# A minibinder along the strand edge of an FBA_2 domain

A phenylalanine sat at the center of this binding site, on a strand that offered its backbone for pairing and its aromatic ring for packing. The target was an FBA_2 domain-containing protein from Caenorhabditis tropicalis, possibly just one domain of it, and the binder was a 74-residue miniprotein.

Target sequence: MSIHNLMEVDCGLLFIAKSRLTNEDVNLFLNQWMNGGNPKLRRLYLRLKHFILGTILNGIEGIWRDDHDWITYTSFDNLKCQFNSSFEIRRNDGTIASIVSTGRFEQQDFSVYIWPDYKGVPYPLNTNDYE

Starting binder sequence: MSRAGLEERTFKDDRGGLMHIFIVTSPDAFPELLEILRSYGVSEEDLEMIRSAFQAIKESGNPEPPIAVVVEDD

The two are predicted to dock like this:
């Protein structure tokens, strides 16, 4: 399975420029990340032809953050990535990631932003919801 | 073609094609990698996004940790 080869890549930024990865593959990747995989990963980007968010998030515990104040995630390229809606997940060490999908119809850009951002800014939303 | 700062790992995917993983640790490899990605059919929109990321790394002077770019061929 080709996704397992990506789980062995030790990188901070993972751009999947062209692939035949499935929604199930992305689900496996997220589960492995939550269990300690890809420990240096800060940002993932990919595009899926047949985006099915329910499959991607199947079995993943998290919090929908809808219509929140705009968040800015500064990437290593000094690019400011902004979003006001996300699915929040946590890895087993407490590290927070924001899952953001954009686009419509049959094609979606899928991004994972792992906090703190490249400028060291910590996750800005209130985490007391877990308590 | 091969040079310091660019490592390629190649794996068979489950549809009989190849997955290429390019691990970039030096900005000197960025122009060559962009042309390789173009040859695999990566869109100009995605190439521009990757090029922008490469330029920011070059301007920062010390990118960390490495960038991985993945492409599957037909």
């Amino acid at each position: 399975m080709s996704i397992h080869n990506l789980m062995e890549v030790d990188c901070g930024l993972l751009f999947i420029a062209k692939s035949r990865l499935t929604n199930e593959d992305v689900n496996l990747f997220l589960n492995q990340w939550m269990n300690g995989g890809n420990p240096k990963l800060r940002r993932l980007y990919l595009r899926l032809k047949h985006f099915i968010l329910g499959t991607i998030l199947n079995g993943i515990e998290g919090i929908w953050r809808d219509d929140h104040d705009w968040i800015t995630y500064t990437s290593f390229d000094n690019l400011k990535c902004q979003f006001n809606s996300s699915f929040e997940i946590r890895r087993n060490d407490g590290t927070i990631a924001s899952i953001v999908s954009t686009g419509r119809f049959e094609q979606q850009d899928f991004s994972v932003y792992i906090w703190p951002d490249y400028k060291g800014v910590p996750y800005p939303l209130n985490t007391n919801d877990y308590e | 073609m091969s040079r310091a700062g660019l490592e390629e790992r190649t794996f068979k995917d489950d549809r009989g094609g190849l997955m290429h993983i390019f691990i970039v640790t030096s900005p000197d490899a960025f122009p060559e990698l962009l042309e390789i990605l173009r040859s695999y059919g990566v869109s100009e929109e995605d190439l521009e996004m990757i090029r922008s990321a490469f330029q920011a790394i070059k301007e920062s002077g010390n990118p960390e940790p490495p960038i991985a770019v993945v492409v599957e061929d037909d």

That phenylalanine was the target's Phe15. The binder's third strand paired with the target backbone from Gly12 to Lys18, while its second helix covered the ring. The binder's first and second strands faced the target's N-terminal helix, and its acidic tail lay beside target Arg20.

Nothing here was measured: the structures were predicted, and every effect on binding was a computational judgment of the modelled interface. Each step made one or more replacements in the binder and was compared with the baseline, the best design up to that point.

## The second strand and the loop before it

The first step was I23Q, on the binder's second strand, where Ile23 only grazed target Val9. Predicted binding was unchanged. The glutamine formed a hydrogen bond to the backbone of target Asp10, but such a bond may do little more than replace one made with water. The starting design remained the baseline.

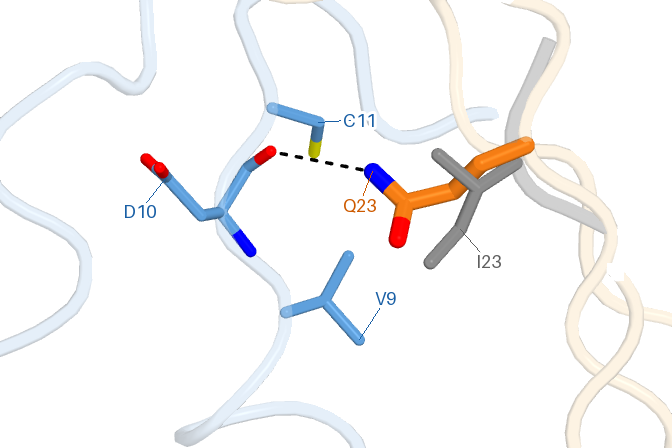
I23Q, with the old side chain in gray, the new one in orange, and target Val9, Asp10 and Cys11 in blue. Dashes in these pictures mark polar contacts in a single prediction; some don't hold up in repeat predictions, and the text doesn't count them.

R15L altered a loop arginine that lay against target Arg20 and hydrogen-bonded to its backbone, bringing like charges close together. The replacement was expected neither to help nor to hurt, and was set aside. Leucine hardly reached Arg20, so any relief from repulsion may have been offset by the lost bond and packing.

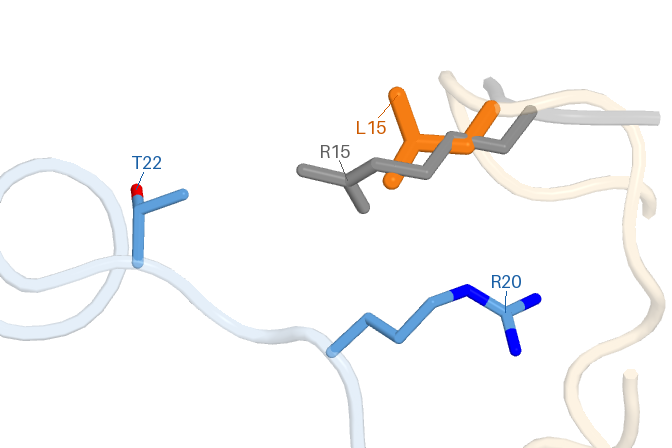
R15L beside target Arg20 and Thr22.

## The third strand and the cover over Phe15

A53L+E72H changed two separate regions. Ala53, in the binder's second helix, touched target Phe15 and Phe76. Glu72, at the end of the third strand, paired with the backbone of target Lys18, lay against Ser19 and Arg20, and hydrogen-bonded to the Arg20 backbone. Together the replacements made no appreciable difference to predicted binding and were not kept. Leu53 touched target Leu13 and Phe15, exchanging one hydrophobic partner for another, while His72 retained the strand pairing but lost the bond to Arg20.

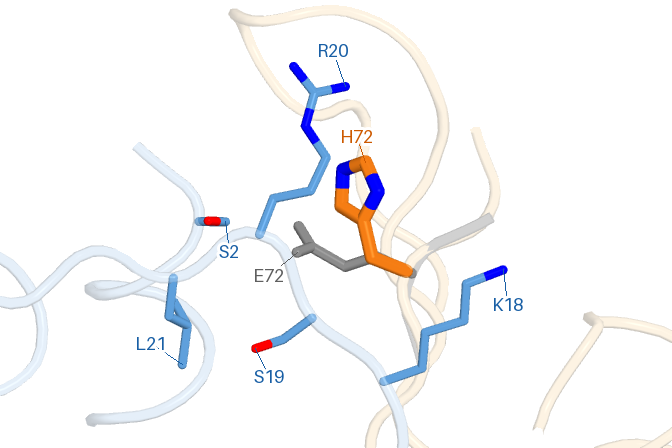
E72H, from A53L+E72H, with target Lys18, Ser19, Arg20 and Leu21.

A68L+V71A acted within the third strand. Ala68 rested on target Cys11 and paired with the backbones of Leu13 and Phe15, and Val71 lay against target Lys18. This combination was expected to hurt and was dropped. Leu68 kept the pairing and reached target Val9 and Leu14, but Ala71 scarcely met Lys18. Binder Ile21 also lost target Val9, and binder Asp74 gained a salt bridge to Lys18. The leucine may have crowded its neighbors, or the alanine, a poorer strand former, may have loosened the strand; the step could not separate these possibilities.

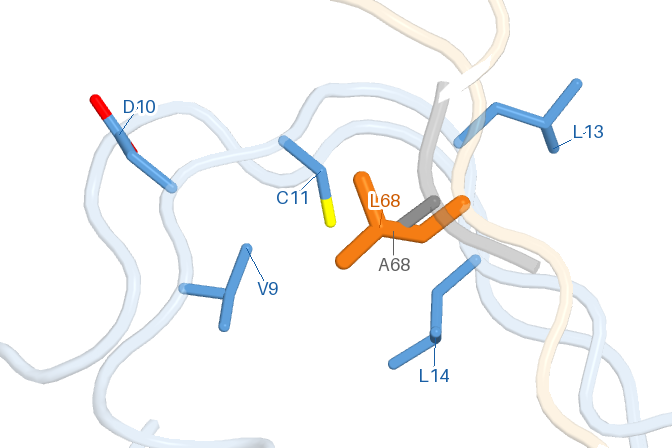
A68L, from A68L+V71A, among target Val9, Cys11, Leu13 and Leu14.

E72H was then tried alone, again removing the glutamate that lay along target Lys18, Ser19 and Arg20. The prediction stayed level, and so did the baseline. This time histidine preserved all the glutamate's contacts and added target Leu21, while binder Arg15 formed a salt bridge with target Asp25. The negative charge at position 72 appeared dispensable, despite the basic residues nearby.

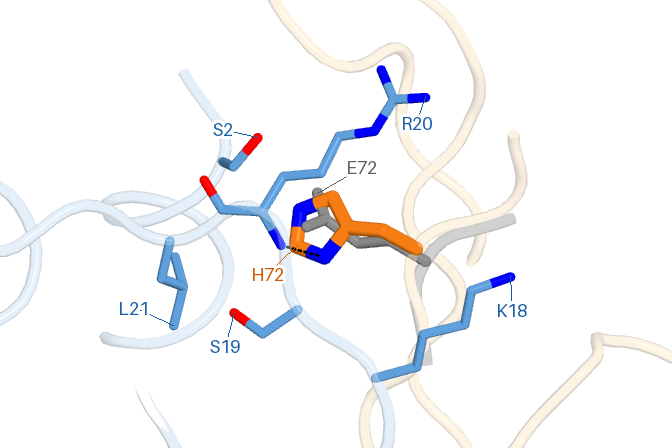
E72H alone, near target Lys18, Ser19, Arg20 and Leu21.

V42W enlarged a residue in the loop between the binder's helices, where valine packed against target Ala17. No real change in binding was expected, and valine stayed. Tryptophan held on to Ala17 and extended to target Lys18. Binder Ile67 and Val69 gained contact with target Phe15, but other contacts went, including the backbone hydrogen bond from binder Tyr40 to Lys18. There was evidently room for the ring, though no net benefit.

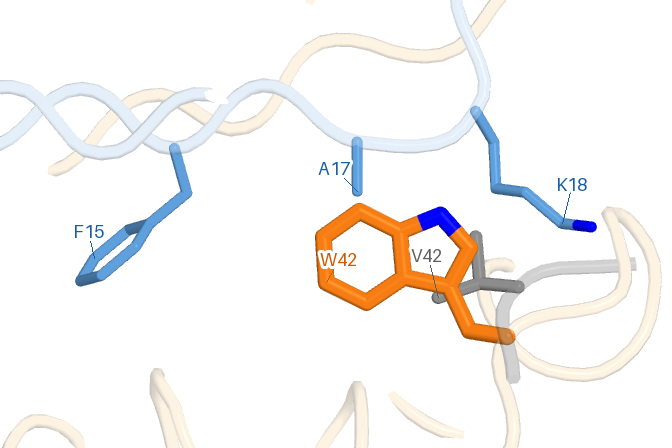
V42W with target Phe15, Ala17 and Lys18.

In I50A+P66Y, the outgoing residues were Ile50, which packed on target Phe15 from the second helix, and Pro66, whose backbone bonded to target Gly12 just before the third strand. The pair was expected to hurt, so neither was retained. Ala50 still touched Phe15, and Tyr66 extended the backbone pairing to target Leu13. Alanine would cover less of the aromatic ring, and losing proline could relax the entry into the strand. Either might have accounted for the result.

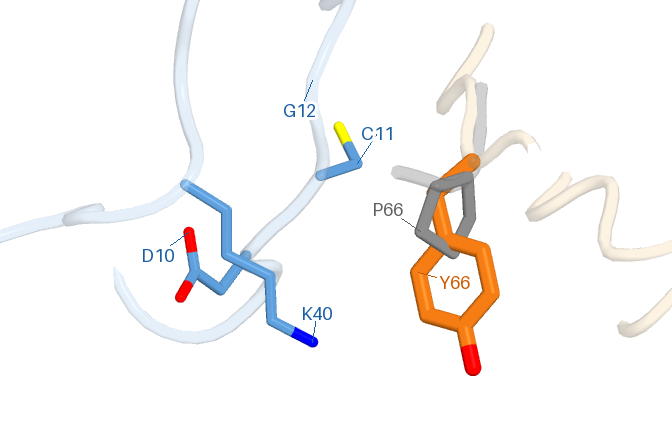
P66Y, from I50A+P66Y, near target Asp10, Cys11, Gly12 and Lys40.

E72S placed a small polar residue where glutamate had paired with target Lys18 and leaned on Ser19 and Arg20. It was expected to help, and became the new baseline. Serine kept the pairing and packing, though not the bond to the Arg20 backbone. Binder Asp73 now formed a salt bridge with Arg20, and binder Asp14 touched target Met1. Since histidine had also removed the charge without benefit, serine's small size was the likelier cause, perhaps letting the tail settle against the target's loop.

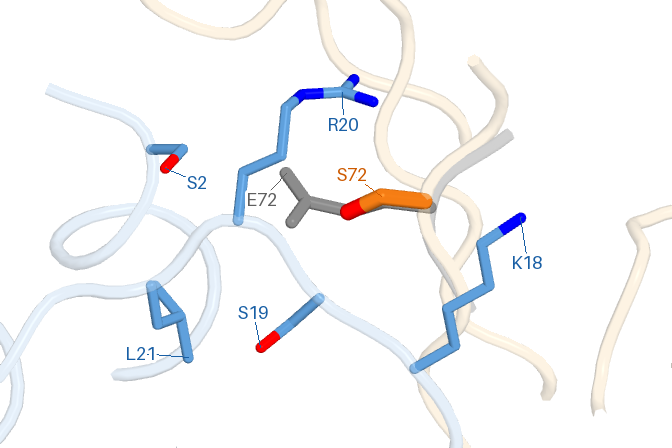
E72S beside target Lys18, Ser19, Arg20 and Leu21.

V69T followed, on the design carrying Ser72, in which Val69 of the third strand packed against target Phe15. The replacement was expected to hurt and was discarded. Threonine touched the same ring and has nearly the same shape, but carries a hydroxyl in place of a methyl. The probable cost was that of burying a polar group against a surface that offered it no good hydrogen-bonding partner.

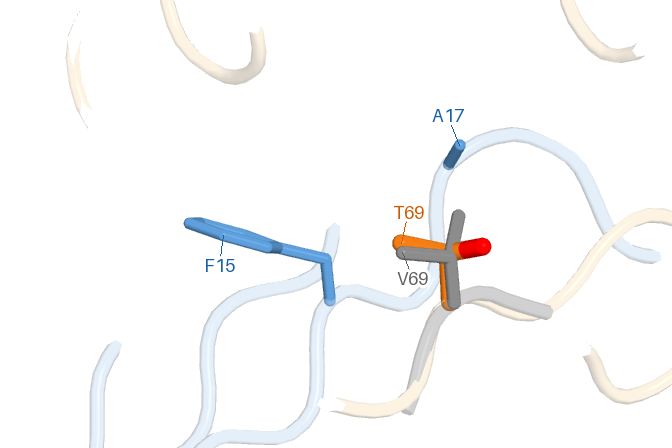
V69T against target Phe15 and Ala17.

E64P+V70E combined a loop position with a strand position. Glu64 had no lasting contact with the target, whereas Val70 packed on target Leu6 and Ile16 and paired with the backbones of Phe15 and Ala17. The prediction was that the pair would help, and both joined Ser72 in the baseline. Glu70 gave up Ile16 but kept Leu6 and the pairing, and added a hydrogen bond to target Ser19. Binder Met19 reached target Leu21, and binder Asp14 bonded to the backbone of target Ser2. Pro64 made no steady contact. The bond to Ser19 was a plausible source of the gain, as was a stiffer loop, and this step alone credited neither.

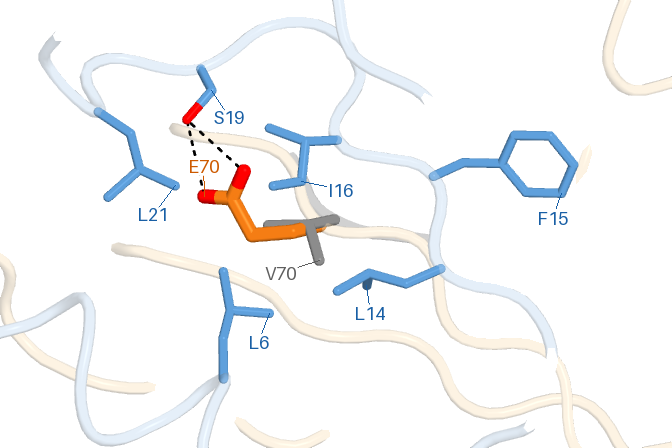
V70E, from E64P+V70E, with target Leu6, Ile16, Ser19 and Leu21.

## The margins of the interface

Y40L concerned the binder's first helix, where Tyr40 by then only brushed target Lys18. It left expected binding about where it was and was not adopted. Leu40 made a backbone hydrogen bond to Lys18, as did binder Asp73, while binder Asp14 lost its contacts with target Met1 and Ser2. A backbone bond needs no particular side chain, and the aromatic ring seemed to contribute little.

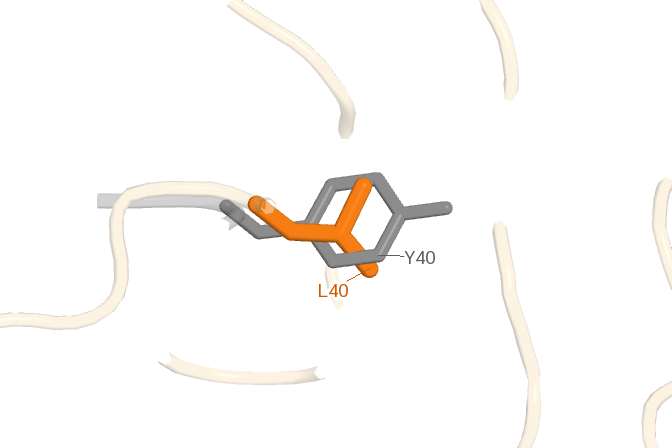
Y40L, with no target residue close enough to be drawn.

R9H shortened a residue on the binder's first strand that made only glancing contact with target Glu8 and Val9. The change was expected to hurt, and arginine was kept. Histidine had no steady target contact, and neighboring interactions also lapsed: binder Asp14 with target Ser2, Met19 with target Leu21, and Ile23 with target Val9. Arginine may have supplied a loose attraction to Glu8, or helped hold the binder's sheet in position.

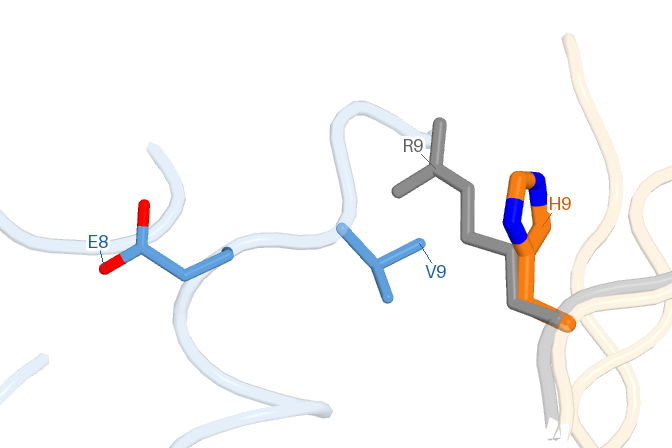
R9H near target Glu8 and Val9.

P65G removed the ring of a loop proline that packed on target Phe76, directly after the newly installed Pro64. This was expected to help, and Gly65 entered the baseline. The contacts did not explain the gain, since glycine made no steady contact and binder Pro66 lost a backbone bond to target Leu13. One possibility was that glycine eased the constraint imposed by three consecutive prolines.

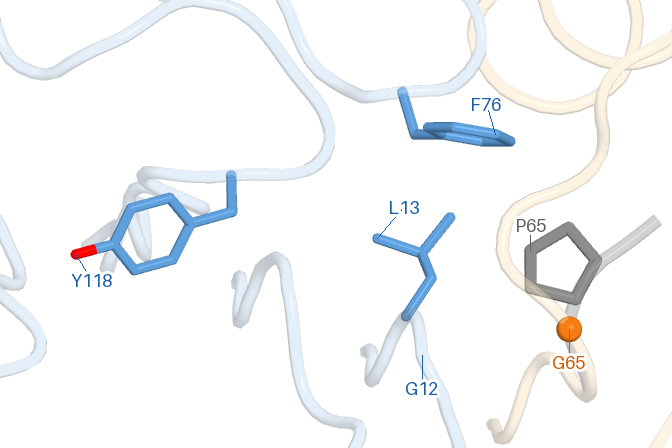
P65G with target Gly12, Leu13, Phe76 and Tyr118.

## Side chains flanking the paired strands

E70V restored the original valine while leaving Pro64 and Gly65 in place. Glu70 had been touching target Leu6 and Leu21 and hydrogen-bonding to Ser19, in addition to its strand pairing. The reversal was expected to hurt greatly, and glutamate stayed. Valine recovered target Ile16 and backbone pairing with Lys18, but lost Ser19 and Leu21. Binder Met19 also left Leu21, and binder Met49 left target Phe15. This step isolated the value of Glu70 in that baseline, suggesting that its reach and polar tip suited the site better than a compact hydrophobic group.

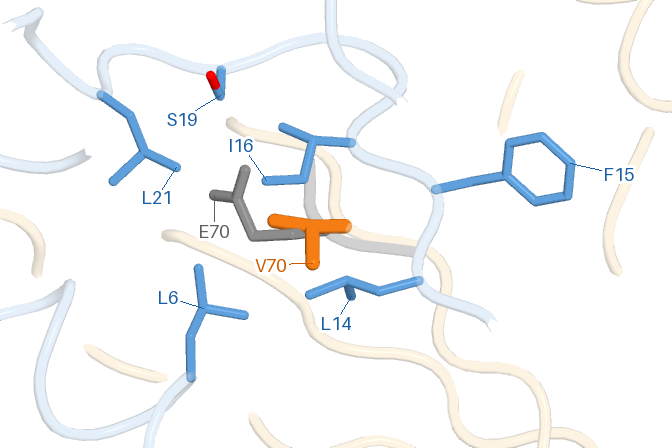
E70V among target Leu6, Ile16, Ser19 and Leu21.

F11W enlarged the first-strand aromatic residue that rested on target Asn5. A large loss of binding was predicted, and phenylalanine was retained. Tryptophan kept Asn5 and added both packing and a hydrogen bond at target Ser2. Farther away, binder Arg15 came close to the like charge of target Arg20, and binder Tyr40 lost its backbone bond to Lys18. The larger ring may have displaced the binder, although these changes hardly explained so great a penalty.

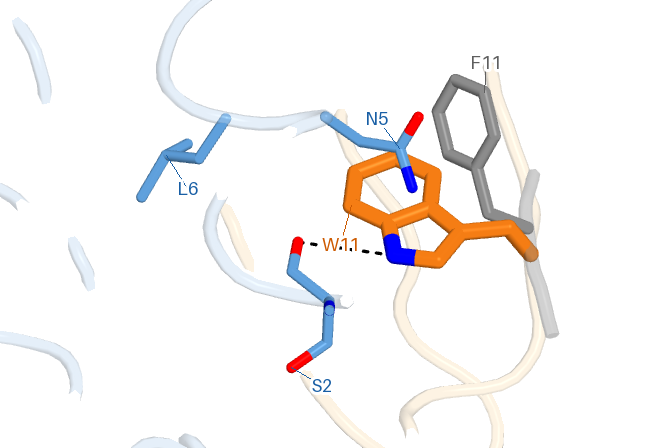
F11W against target Ser2, Asn5 and Leu6.

I50M exchanged the branched isoleucine lying on target Phe15 for a flexible chain of similar volume. Expected binding held steady, and the baseline kept isoleucine. Methionine packed on the same ring with no other contact changing, suggesting that hydrophobic coverage mattered more here than exact shape.

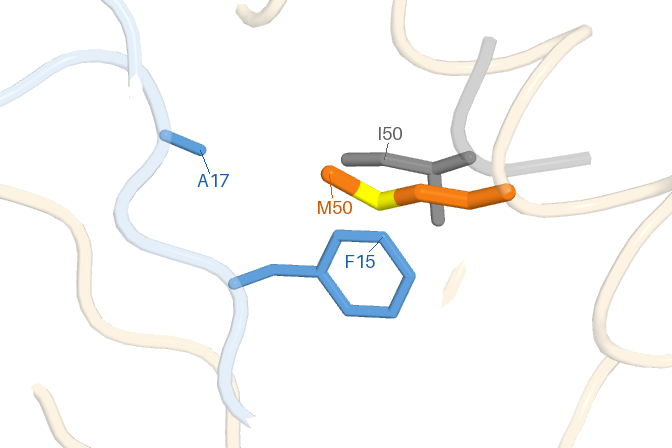
I50M beside target Phe15 and Ala17.

V42I added one carbon to the loop valine that touched target Ala17. It was expected to hurt severely and was rejected. Isoleucine packed on target Lys18 instead, and the binder lost both the Glu45 salt bridge to target Arg47 and a Ser72 hydrogen bond to Lys18. Size alone was an unlikely cause, because tryptophan had been tolerated on an earlier baseline. Valine and tryptophan both maintained contact with Ala17, so isoleucine's shape may have shifted the loop and the helix following it.

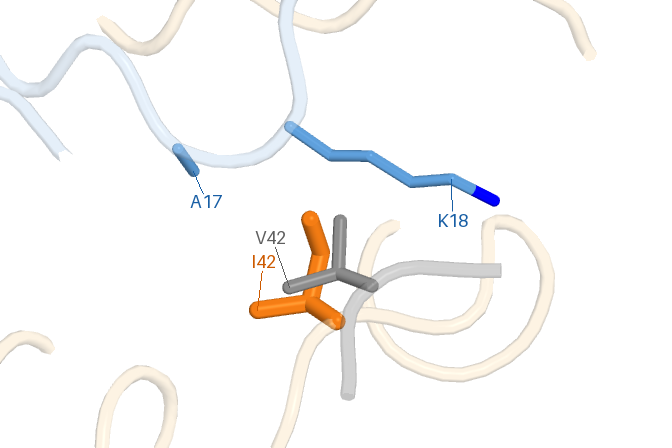
V42I near target Ala17 and Lys18.

## The assembled interface

The best design carried E64P+P65G+V70E+E72S. It was predicted to bind far better than the starting design, and its interface was modelled with confidence.

Final binder sequence: MSRAGLEERTFKDDRGGLMHIFIVTSPDAFPELLEILRSYGVSEEDLEMIRSAFQAIKESGNPPGPIAVEVSDD

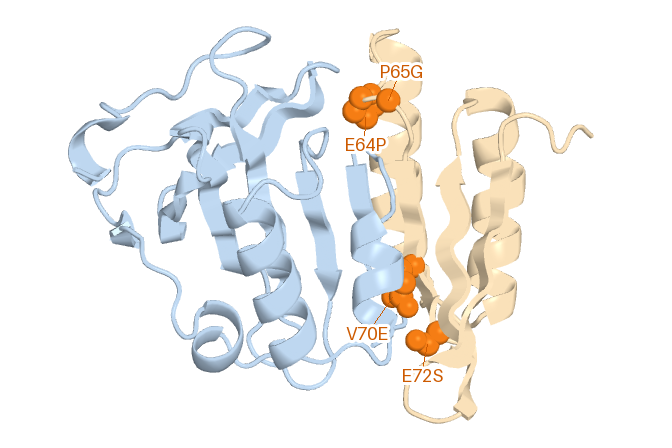
The final complex, with the target in pale blue, the binder in pale orange, and side chains that differ from the start as orange spheres.

The predictions favored a binder that paired with the target backbone from Gly12 to Lys18, through binder positions 66, 68, 70 and 72. Along that strand they preferred glutamate at 70, reaching target Ser19, and a small serine at 72, followed by Asp73 facing target Arg20. Glycine was favored over proline at 65, while the contribution of Pro64 was never isolated.

Around target Phe15, the predictions favored a nonpolar cover from binder Met49, Ile67, Val69 and either isoleucine or methionine at 50. Binder Phe11, Met19, Ile21 and Ile23 covered the target's N-terminal helix and Val9, with Arg9 worth retaining nearby. Binder Val42 rested on target Ala17, and Asp13, Glu45 and Asp46 supplied acidic partners for target Arg20 and Arg47.

The replacements to avoid, by the same predictions, were valine at 70, tryptophan at 11 and isoleucine at 42, and less severely threonine at 69, histidine at 9, and the combinations A68L+V71A and I50A+P66Y. Extra contacts alone were a poor guide, since several of these made new ones and were still expected to hurt.